Engineer: The target is a bacterial integron gene cassette protein: MNRAQAKRYKLHGSNARIIRGPSRDEVLGRLQTLPRGDGVLILEDLDHPHRYVQVLLQGDGFLRLEVRDDDPVRHLMNRSLSVERVADAFDGWMTEVHEPSRTGWRDAFRWHDISNELLGPGSSEH

The starting minibinder is: MIKFKEFNLENLYKLLKEVHKLDEAGEPPKITDEVLQEKQKDFIPLVEAKSEEEFDERLEGLPFQDQIFFESFWKRMNEEAEKEQ

Analyst: All structures and outcomes here are computed predictions, not measurements.

Engineer: What's the binding outcome of mutating the binder from V to T at position 47 and F to L at position 64?

Analyst: A predicted reduction, so the starting design remains the parent. Binder V47 has no steady target contact, while F64, in helix 4, rests on target P35 and R36. The candidate has no reliable placement, so neither mutation can be singled out.

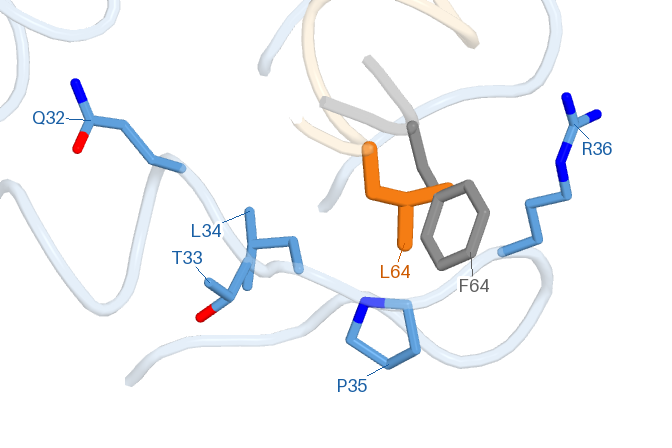
F to L at position 64, overlaid on the parent's pose near target P35 and R36, with the old side chain gray, the new orange and target residues blue. The close-ups each come from a single predicted structure, whose polar contacts are dashed; the text goes by what most predictions agree on, which may be fewer bonds.

Engineer: Will F to E at position 64 with E to W at position 71 bind worse?

Analyst: Yes, it is predicted to. Binder F64 lies against target R36, and E71 forms a salt bridge with that arginine. The new arrangement is uncertain, but losing both the ring and the bridge is a plausible cost.

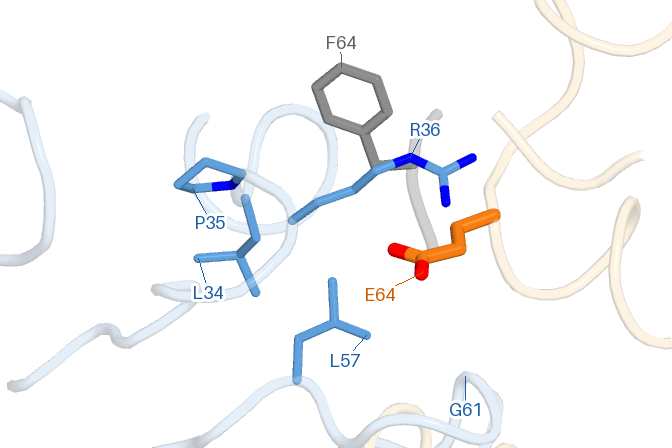
F to E at position 64, overlaid on the parent's pose beside target P35 and R36.

Engineer: How would binding shift with V to E at position 35 and F to L at position 64?

Analyst: It is expected to hold about level, so the parent stays. In helix 2, V35 touches target S82, whereas E35 hydrogen-bonds to target S80 and the backbone of L81 and S82. Meanwhile L64 only grazes target L34 and R36, and binder Q67 loses its hydrogen bond to R36. Gains and losses may cancel.

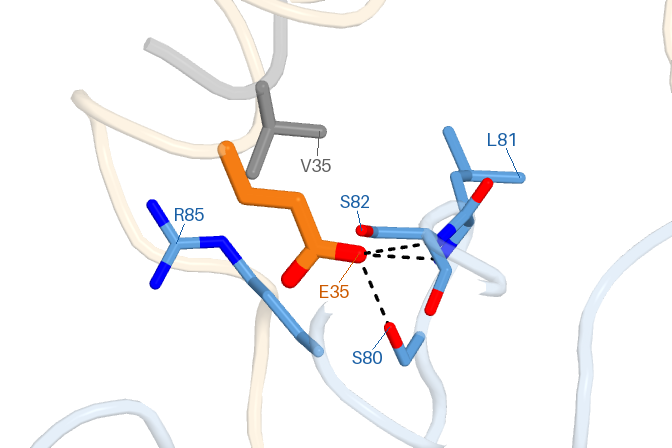
V to E at position 35, with target S80, L81, S82 and R85.

Engineer: Is the binder improved by E to L at position 27 and Q to D at position 67?

Analyst: It appears not; predicted binding worsens. Loop residue E27 has no steady partner, and Q67 hydrogen-bonds to target R36. Aspartate might be too short to keep that link, but no dependable pose is available to check.

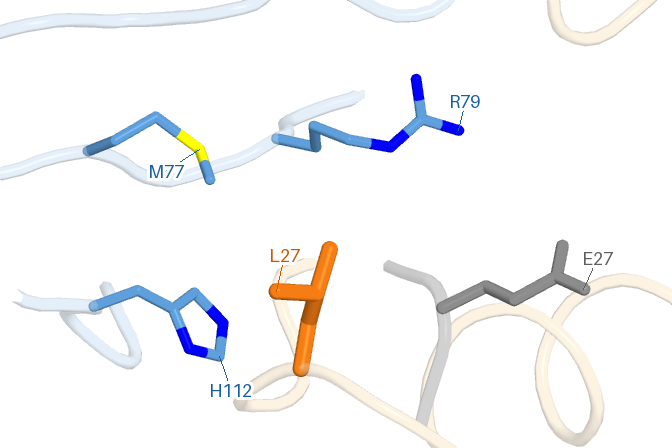
E to L at position 27, overlaid on the parent's pose near target M77, R79 and H112.

Engineer: Briefly, how do F to E at position 64 and I to E at position 68 change binding?

Analyst: They erode predicted binding, and the pose becomes uncertain. Binder I68 nestles against target R36, L57 and G59 through G61, a helical turn from F64. Carboxylates probably suit this packed patch poorly, even with an arginine nearby.

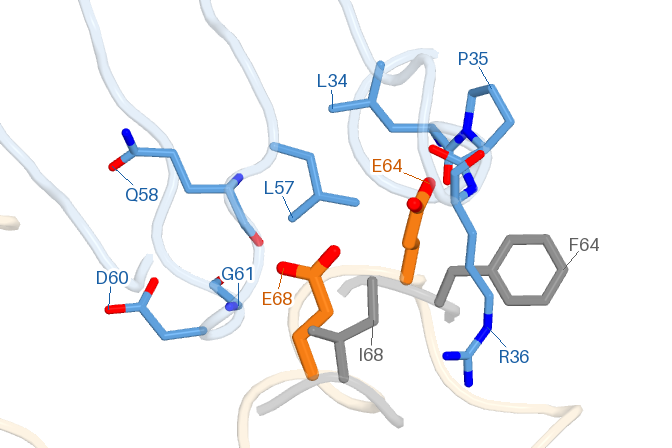
F to E at position 64 and I to E at position 68, overlaid on the parent's pose near target R36, L57 and G61.

Engineer: How would you categorise D to L at position 23 with S to A at position 72?

Analyst: Affinity-reducing, by prediction. D23 in helix 1 forms a salt bridge with target R110, and S72 sits against target D60. Both lose their polar groups, which may matter, though the candidate cannot be placed reliably.

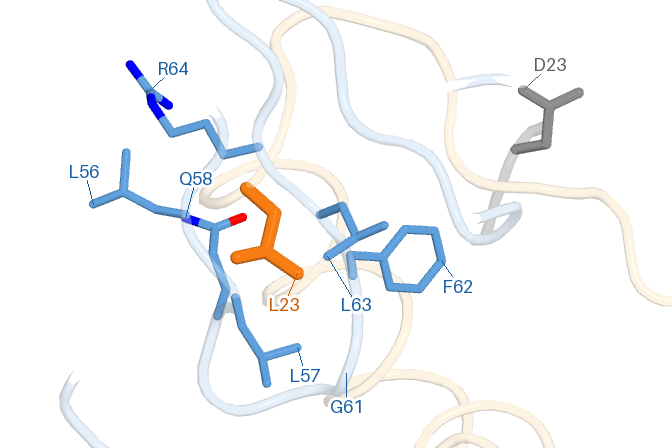
D to L at position 23, overlaid on the parent's pose with target Q58, F62 and R64.

Engineer: What comes of E to I at position 38, F to L at 64, E to R at 71 and S to N at 72?

Analyst: A reduction in modelled binding, with no trustworthy pose. Isoleucine cannot keep E38's hydrogen bond to target S82, and R71 would face target R36 with a like charge. Either could hurt, as could the accompanying mutations.

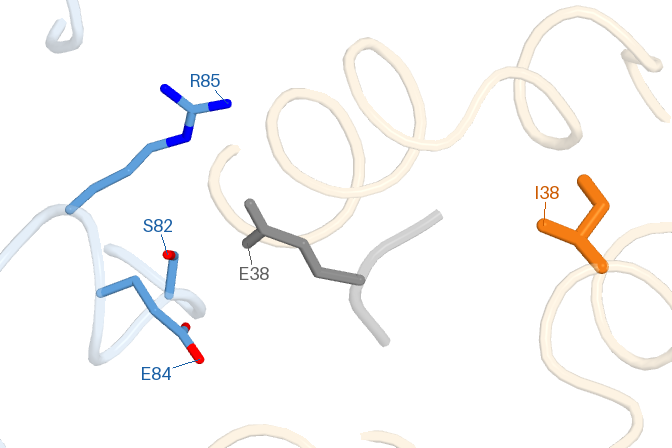
E to I at position 38, overlaid on the parent's pose near target S82, E84 and R85.

Engineer: Will F to G at position 4 with P to L at position 63 bind worse?

Analyst: No, better in the prediction, and this becomes the parent. Position 4 has no steady target contact either way. Loop residue P63 only brushes target Q32, while leucine packs against it. That may help, but the two mutations are not separated here.

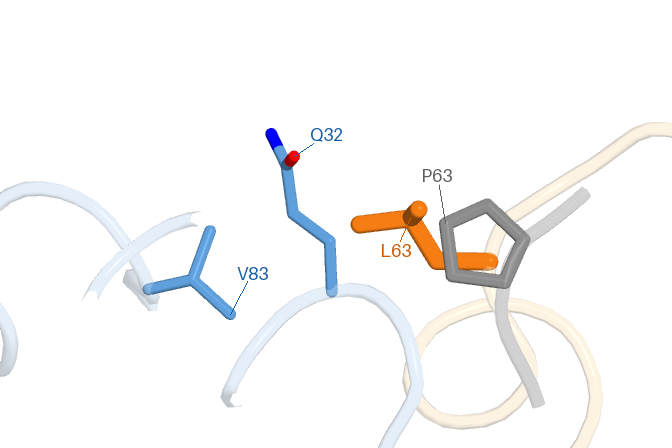
P to L at position 63, with target Q32 and V83.

Engineer: How would binding shift with K to E at position 17, I to L at 31, L to M at 36 and F to L at 70?

Analyst: It is predicted to strengthen, and all four carry forward. The contacts don't explain why. Positions 17 and 70 have no steady partners, M36 merely skims target L81, and L31 gives up I31's packing on target F62 and L81. Binder E38 also loses its hydrogen bond to target S82.

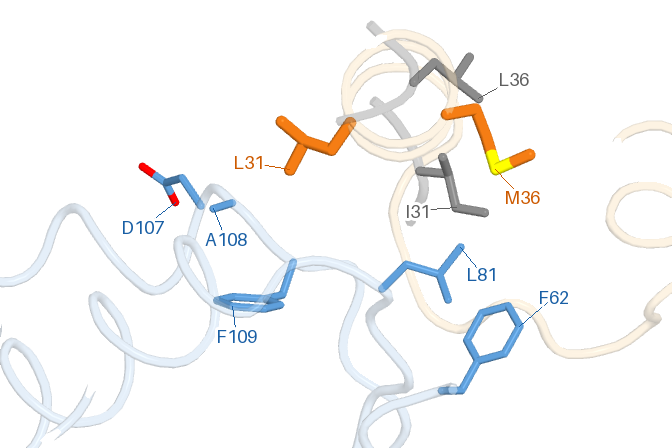
I to L at position 31 and L to M at position 36, with target F62 and L81.

Engineer: Is the binder improved by reverting L to I at position 31 and L to P at position 63?

Analyst: It appears not; computed binding hardly changes, and the parent keeps both leucines. I31 regains contact with target F62, and proline now meets target Q32 as leucine does. That cautions against crediting binder L63 alone for the earlier gain.

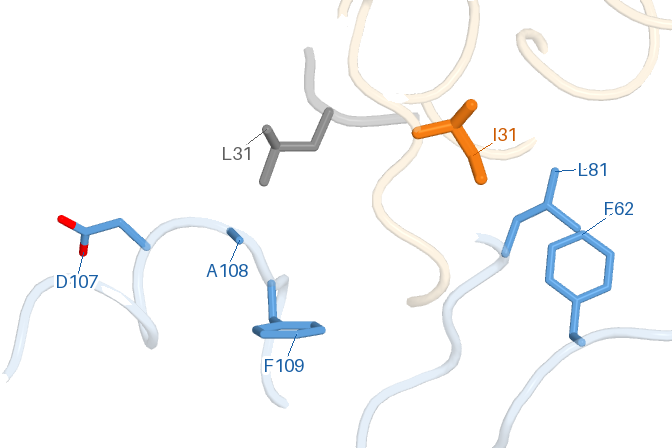
L to I at position 31, with target F62, L81 and F109.

Engineer: What do L to Y at position 59 and F to L at position 64 do?

Analyst: They boost predicted binding, giving a new parent. Position 59, in helix 3, makes no steady target contact. F64 by now only grazes target L34, P35 and R36, whereas L64 settles against P35 and R36, and binder P29 gains target N78. Leucine may fit better here, but earlier candidates carrying it do not improve, so any benefit seems to depend on context.

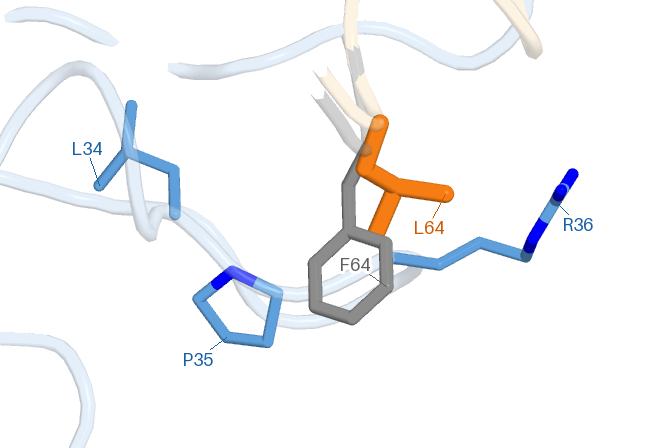
F to L at position 64, with target L34, P35 and R36.

Engineer: Which category fits T to L at position 32 with S to N at position 72?

Analyst: Strongly affinity-reducing, as modelled. Loop position 32 trades faint contact with target A108 and R110 for faint contact with L81, while N72 still meets target D60. The binder shifts, parting its L31 from target L81 and its F73 from target F62. That lost hydrophobic packing may explain the drop.

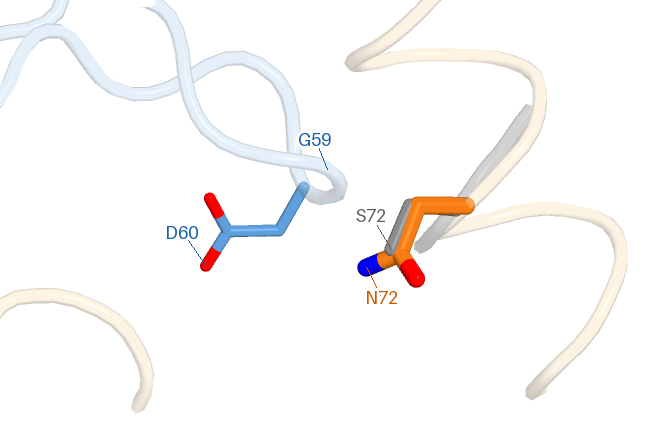
S to N at position 72, with target G59 and D60.

Engineer: What's the outcome of L to I at position 31, E to L at 34, L to P at 64 and E to D at 71?

Analyst: A large predicted reduction, without a reliable pose. In this parent, L31 lies against target F62 and L81, and E34 pairs with target R85. Leucine cannot make that salt bridge, aspartate shortens the reach toward target R36, and proline may disturb helix 4's packing. Their shares are unknown.

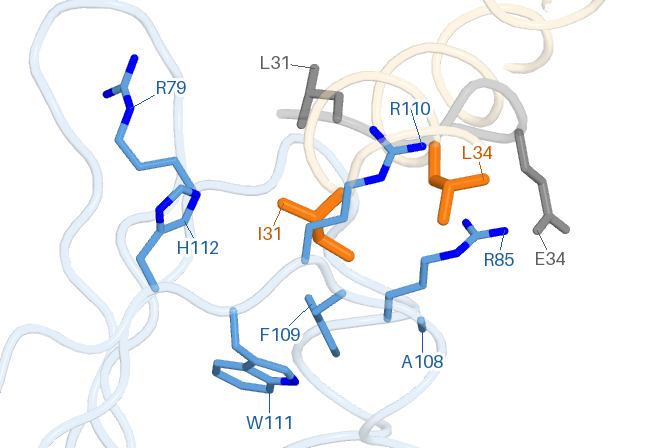
L to I at position 31 and E to L at position 34, overlaid on the parent's pose near target R85 and F109.

Engineer: Will L to E at position 63 with F to V at position 73 bind worse?

Analyst: Yes, far worse by prediction. Binder L63 contacts target Q32 and V83, and F73 leans on target F62. The new geometry is unresolved, but a charge beside valine and the loss of an aromatic partner both seem unfavorable.

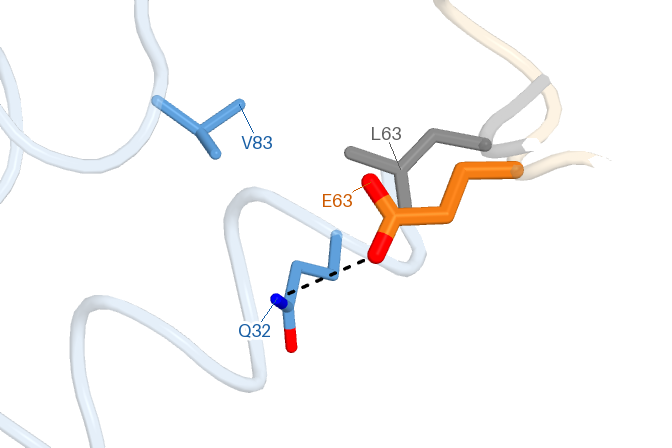
L to E at position 63, with target Q32 and V83.

Engineer: How would binding shift with G to K at position 4, D to K at 56, E to S at 60 and D to S at 66?

Analyst: It is expected to weaken sharply. None of these positions steadily touches the target, before or after. Yet binder E38 loses its salt bridge to target R85 and F73 leaves target F62, while binder K30 gains target D107 through F109. The more positive net charge may suit this arginine-rich site poorly.

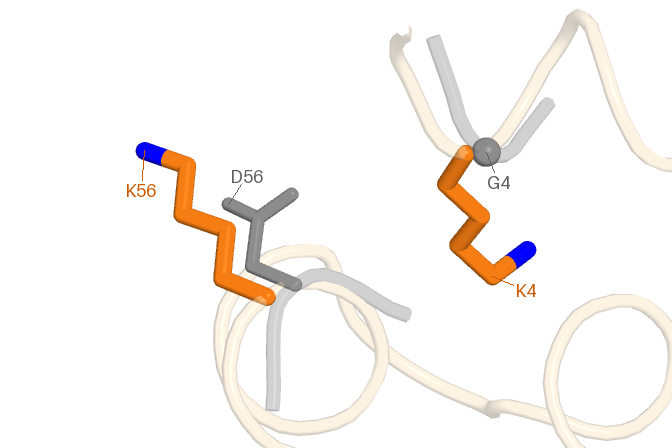
G to K at position 4 and D to K at position 56, with no target residue close enough to draw.

Engineer: Is the binder improved by L to I at position 31, E to F at 34, L to F at 63 and F to Y at 69?

Analyst: It appears not; modelled binding worsens greatly, leaving the pose in doubt. F34 cannot form the salt bridge to target R85, and Y69 adds a hydroxyl where F69 meets the nonpolar target F62 and L81. Both are plausible causes, neither isolated.

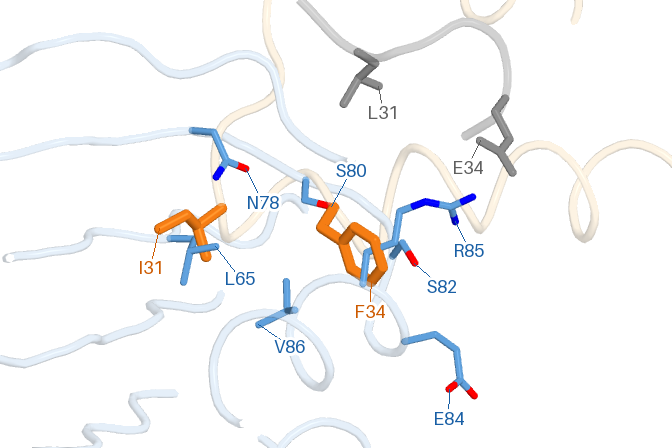
L to I at position 31 and E to F at position 34, overlaid on the parent's pose near target S80, S82 and R85.

Engineer: Briefly, how do K to E at position 30 and Q to L at position 65 change binding?

Analyst: They severely erode predicted binding. K30 only brushes target R110 and H112, and E30 has no steady contact. Q65, however, touches target L57 and L63 and hydrogen-bonds to the backbone of target G61 and L81. Leucine's side chain cannot make those bonds and barely reaches L81 in a shifted pose, suggesting a lost anchor.

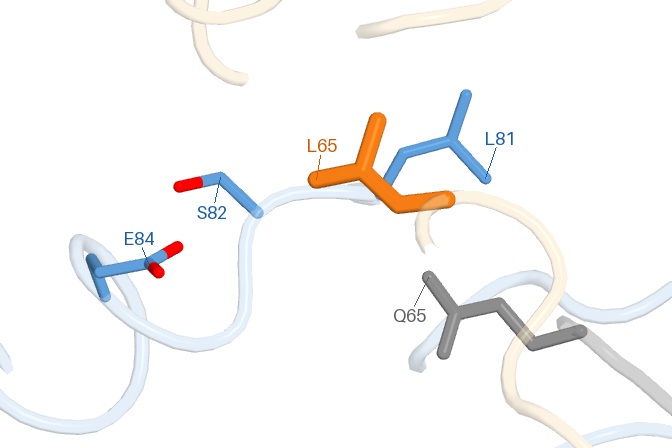
Q to L at position 65, with the old binder overlaid on the new pose near target L81, S82 and E84.

Engineer: How would you categorise V to N at position 35 with K to F at position 39?

Analyst: Strongly affinity-reducing in the prediction. V35 rests against target R85, while K39 lies along target L81 and hydrogen-bonds to its backbone. Phenylalanine's ring cannot supply that bond, which may contribute, though the candidate's placement is unclear.

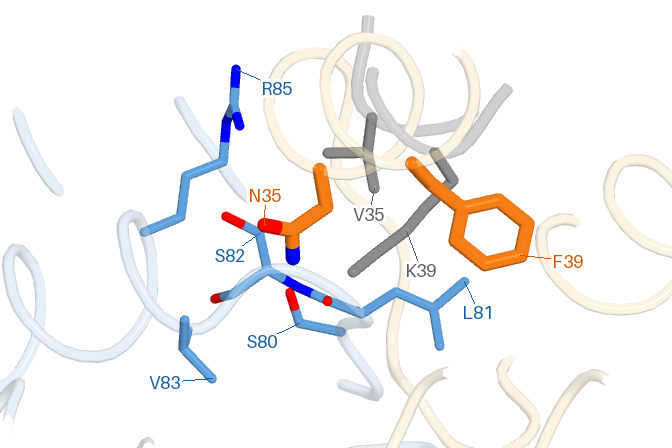
V to N at position 35 and K to F at position 39, overlaid on the parent's pose near target L81 and R85.

Engineer: What's the outcome of E to L at position 34, V to I at 35, F to Y at 69 and S to N at 72?

Analyst: A large reduction in computed binding, with no dependable pose. The charge facing target R85 disappears, and bulkier side chains arrive beside target R85, F62 and D60. Lost charge pairing or crowding could be responsible.

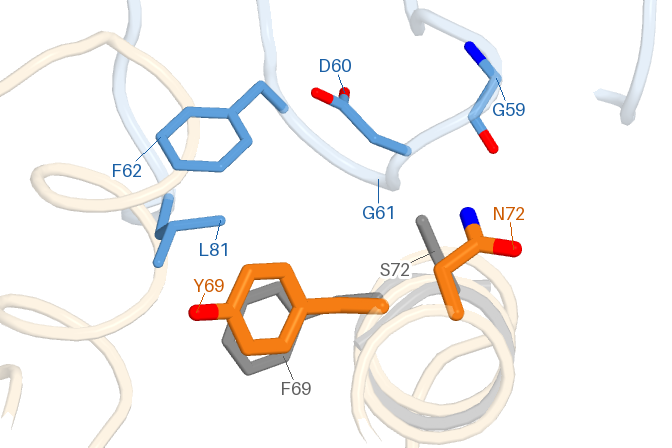
S to N at position 72 and F to Y at position 69, overlaid on the parent's pose near target D60, F62 and L81.

Engineer: Which design comes out best overall?

Analyst: The current parent, predicted to bind far better than the start, with a confidently modelled interface. It carries F to G at position 4, K to E at 17, I to L at 31, L to M at 36, L to Y at 59, P to L at 63, and F to L at both 64 and 70.

Its sequence is: MIKGKEFNLENLYKLLEEVHKLDEAGEPPKLTDEVMQEKQKDFIPLVEAKSEEEFDERYEGLLLQDQIFLESFWKRMNEEAEKEQ

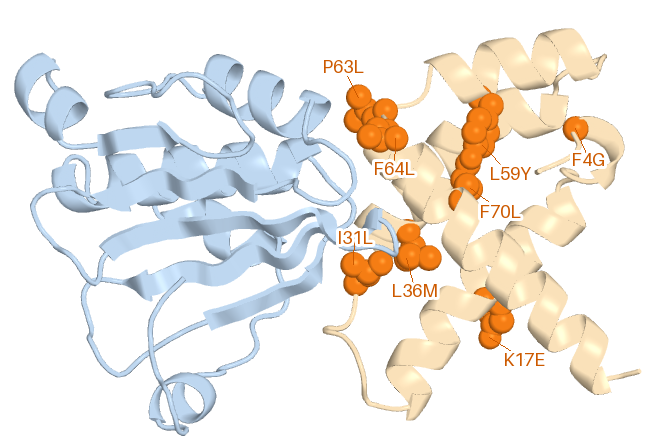
The whole final complex, target pale blue and binder pale orange, with side chains that differ from the start as orange spheres.

Engineer: What does this target want from a binder?

Analyst: The predictions favor hydrophobic packing supported by well-placed polar groups. Binder L31, F69 and F73 cover the patch formed by target F62 and L81, while L63, L64 and I68 supply nonpolar surfaces around target Q32, P35, R36 and G61. Loop prolines 28 and 29 rest on target R79. Binder Q65 and K39 provide hydrogen bonds to the target backbone, and small S72 fits beside target D60. Glutamates meet the arginines: E34 and E38 pair with target R85, with V35 alongside, and E71 pairs with target R36.

They disfavor candidates that put charges at positions 63, 64 or 68, replace the phenylalanines at 69 or 73, enlarge position 72, remove those hydrogen bonds or salt bridges, or make the binder much more positive. Because every candidate combines mutations, these preferences are inferences, and positions away from the interface may matter too.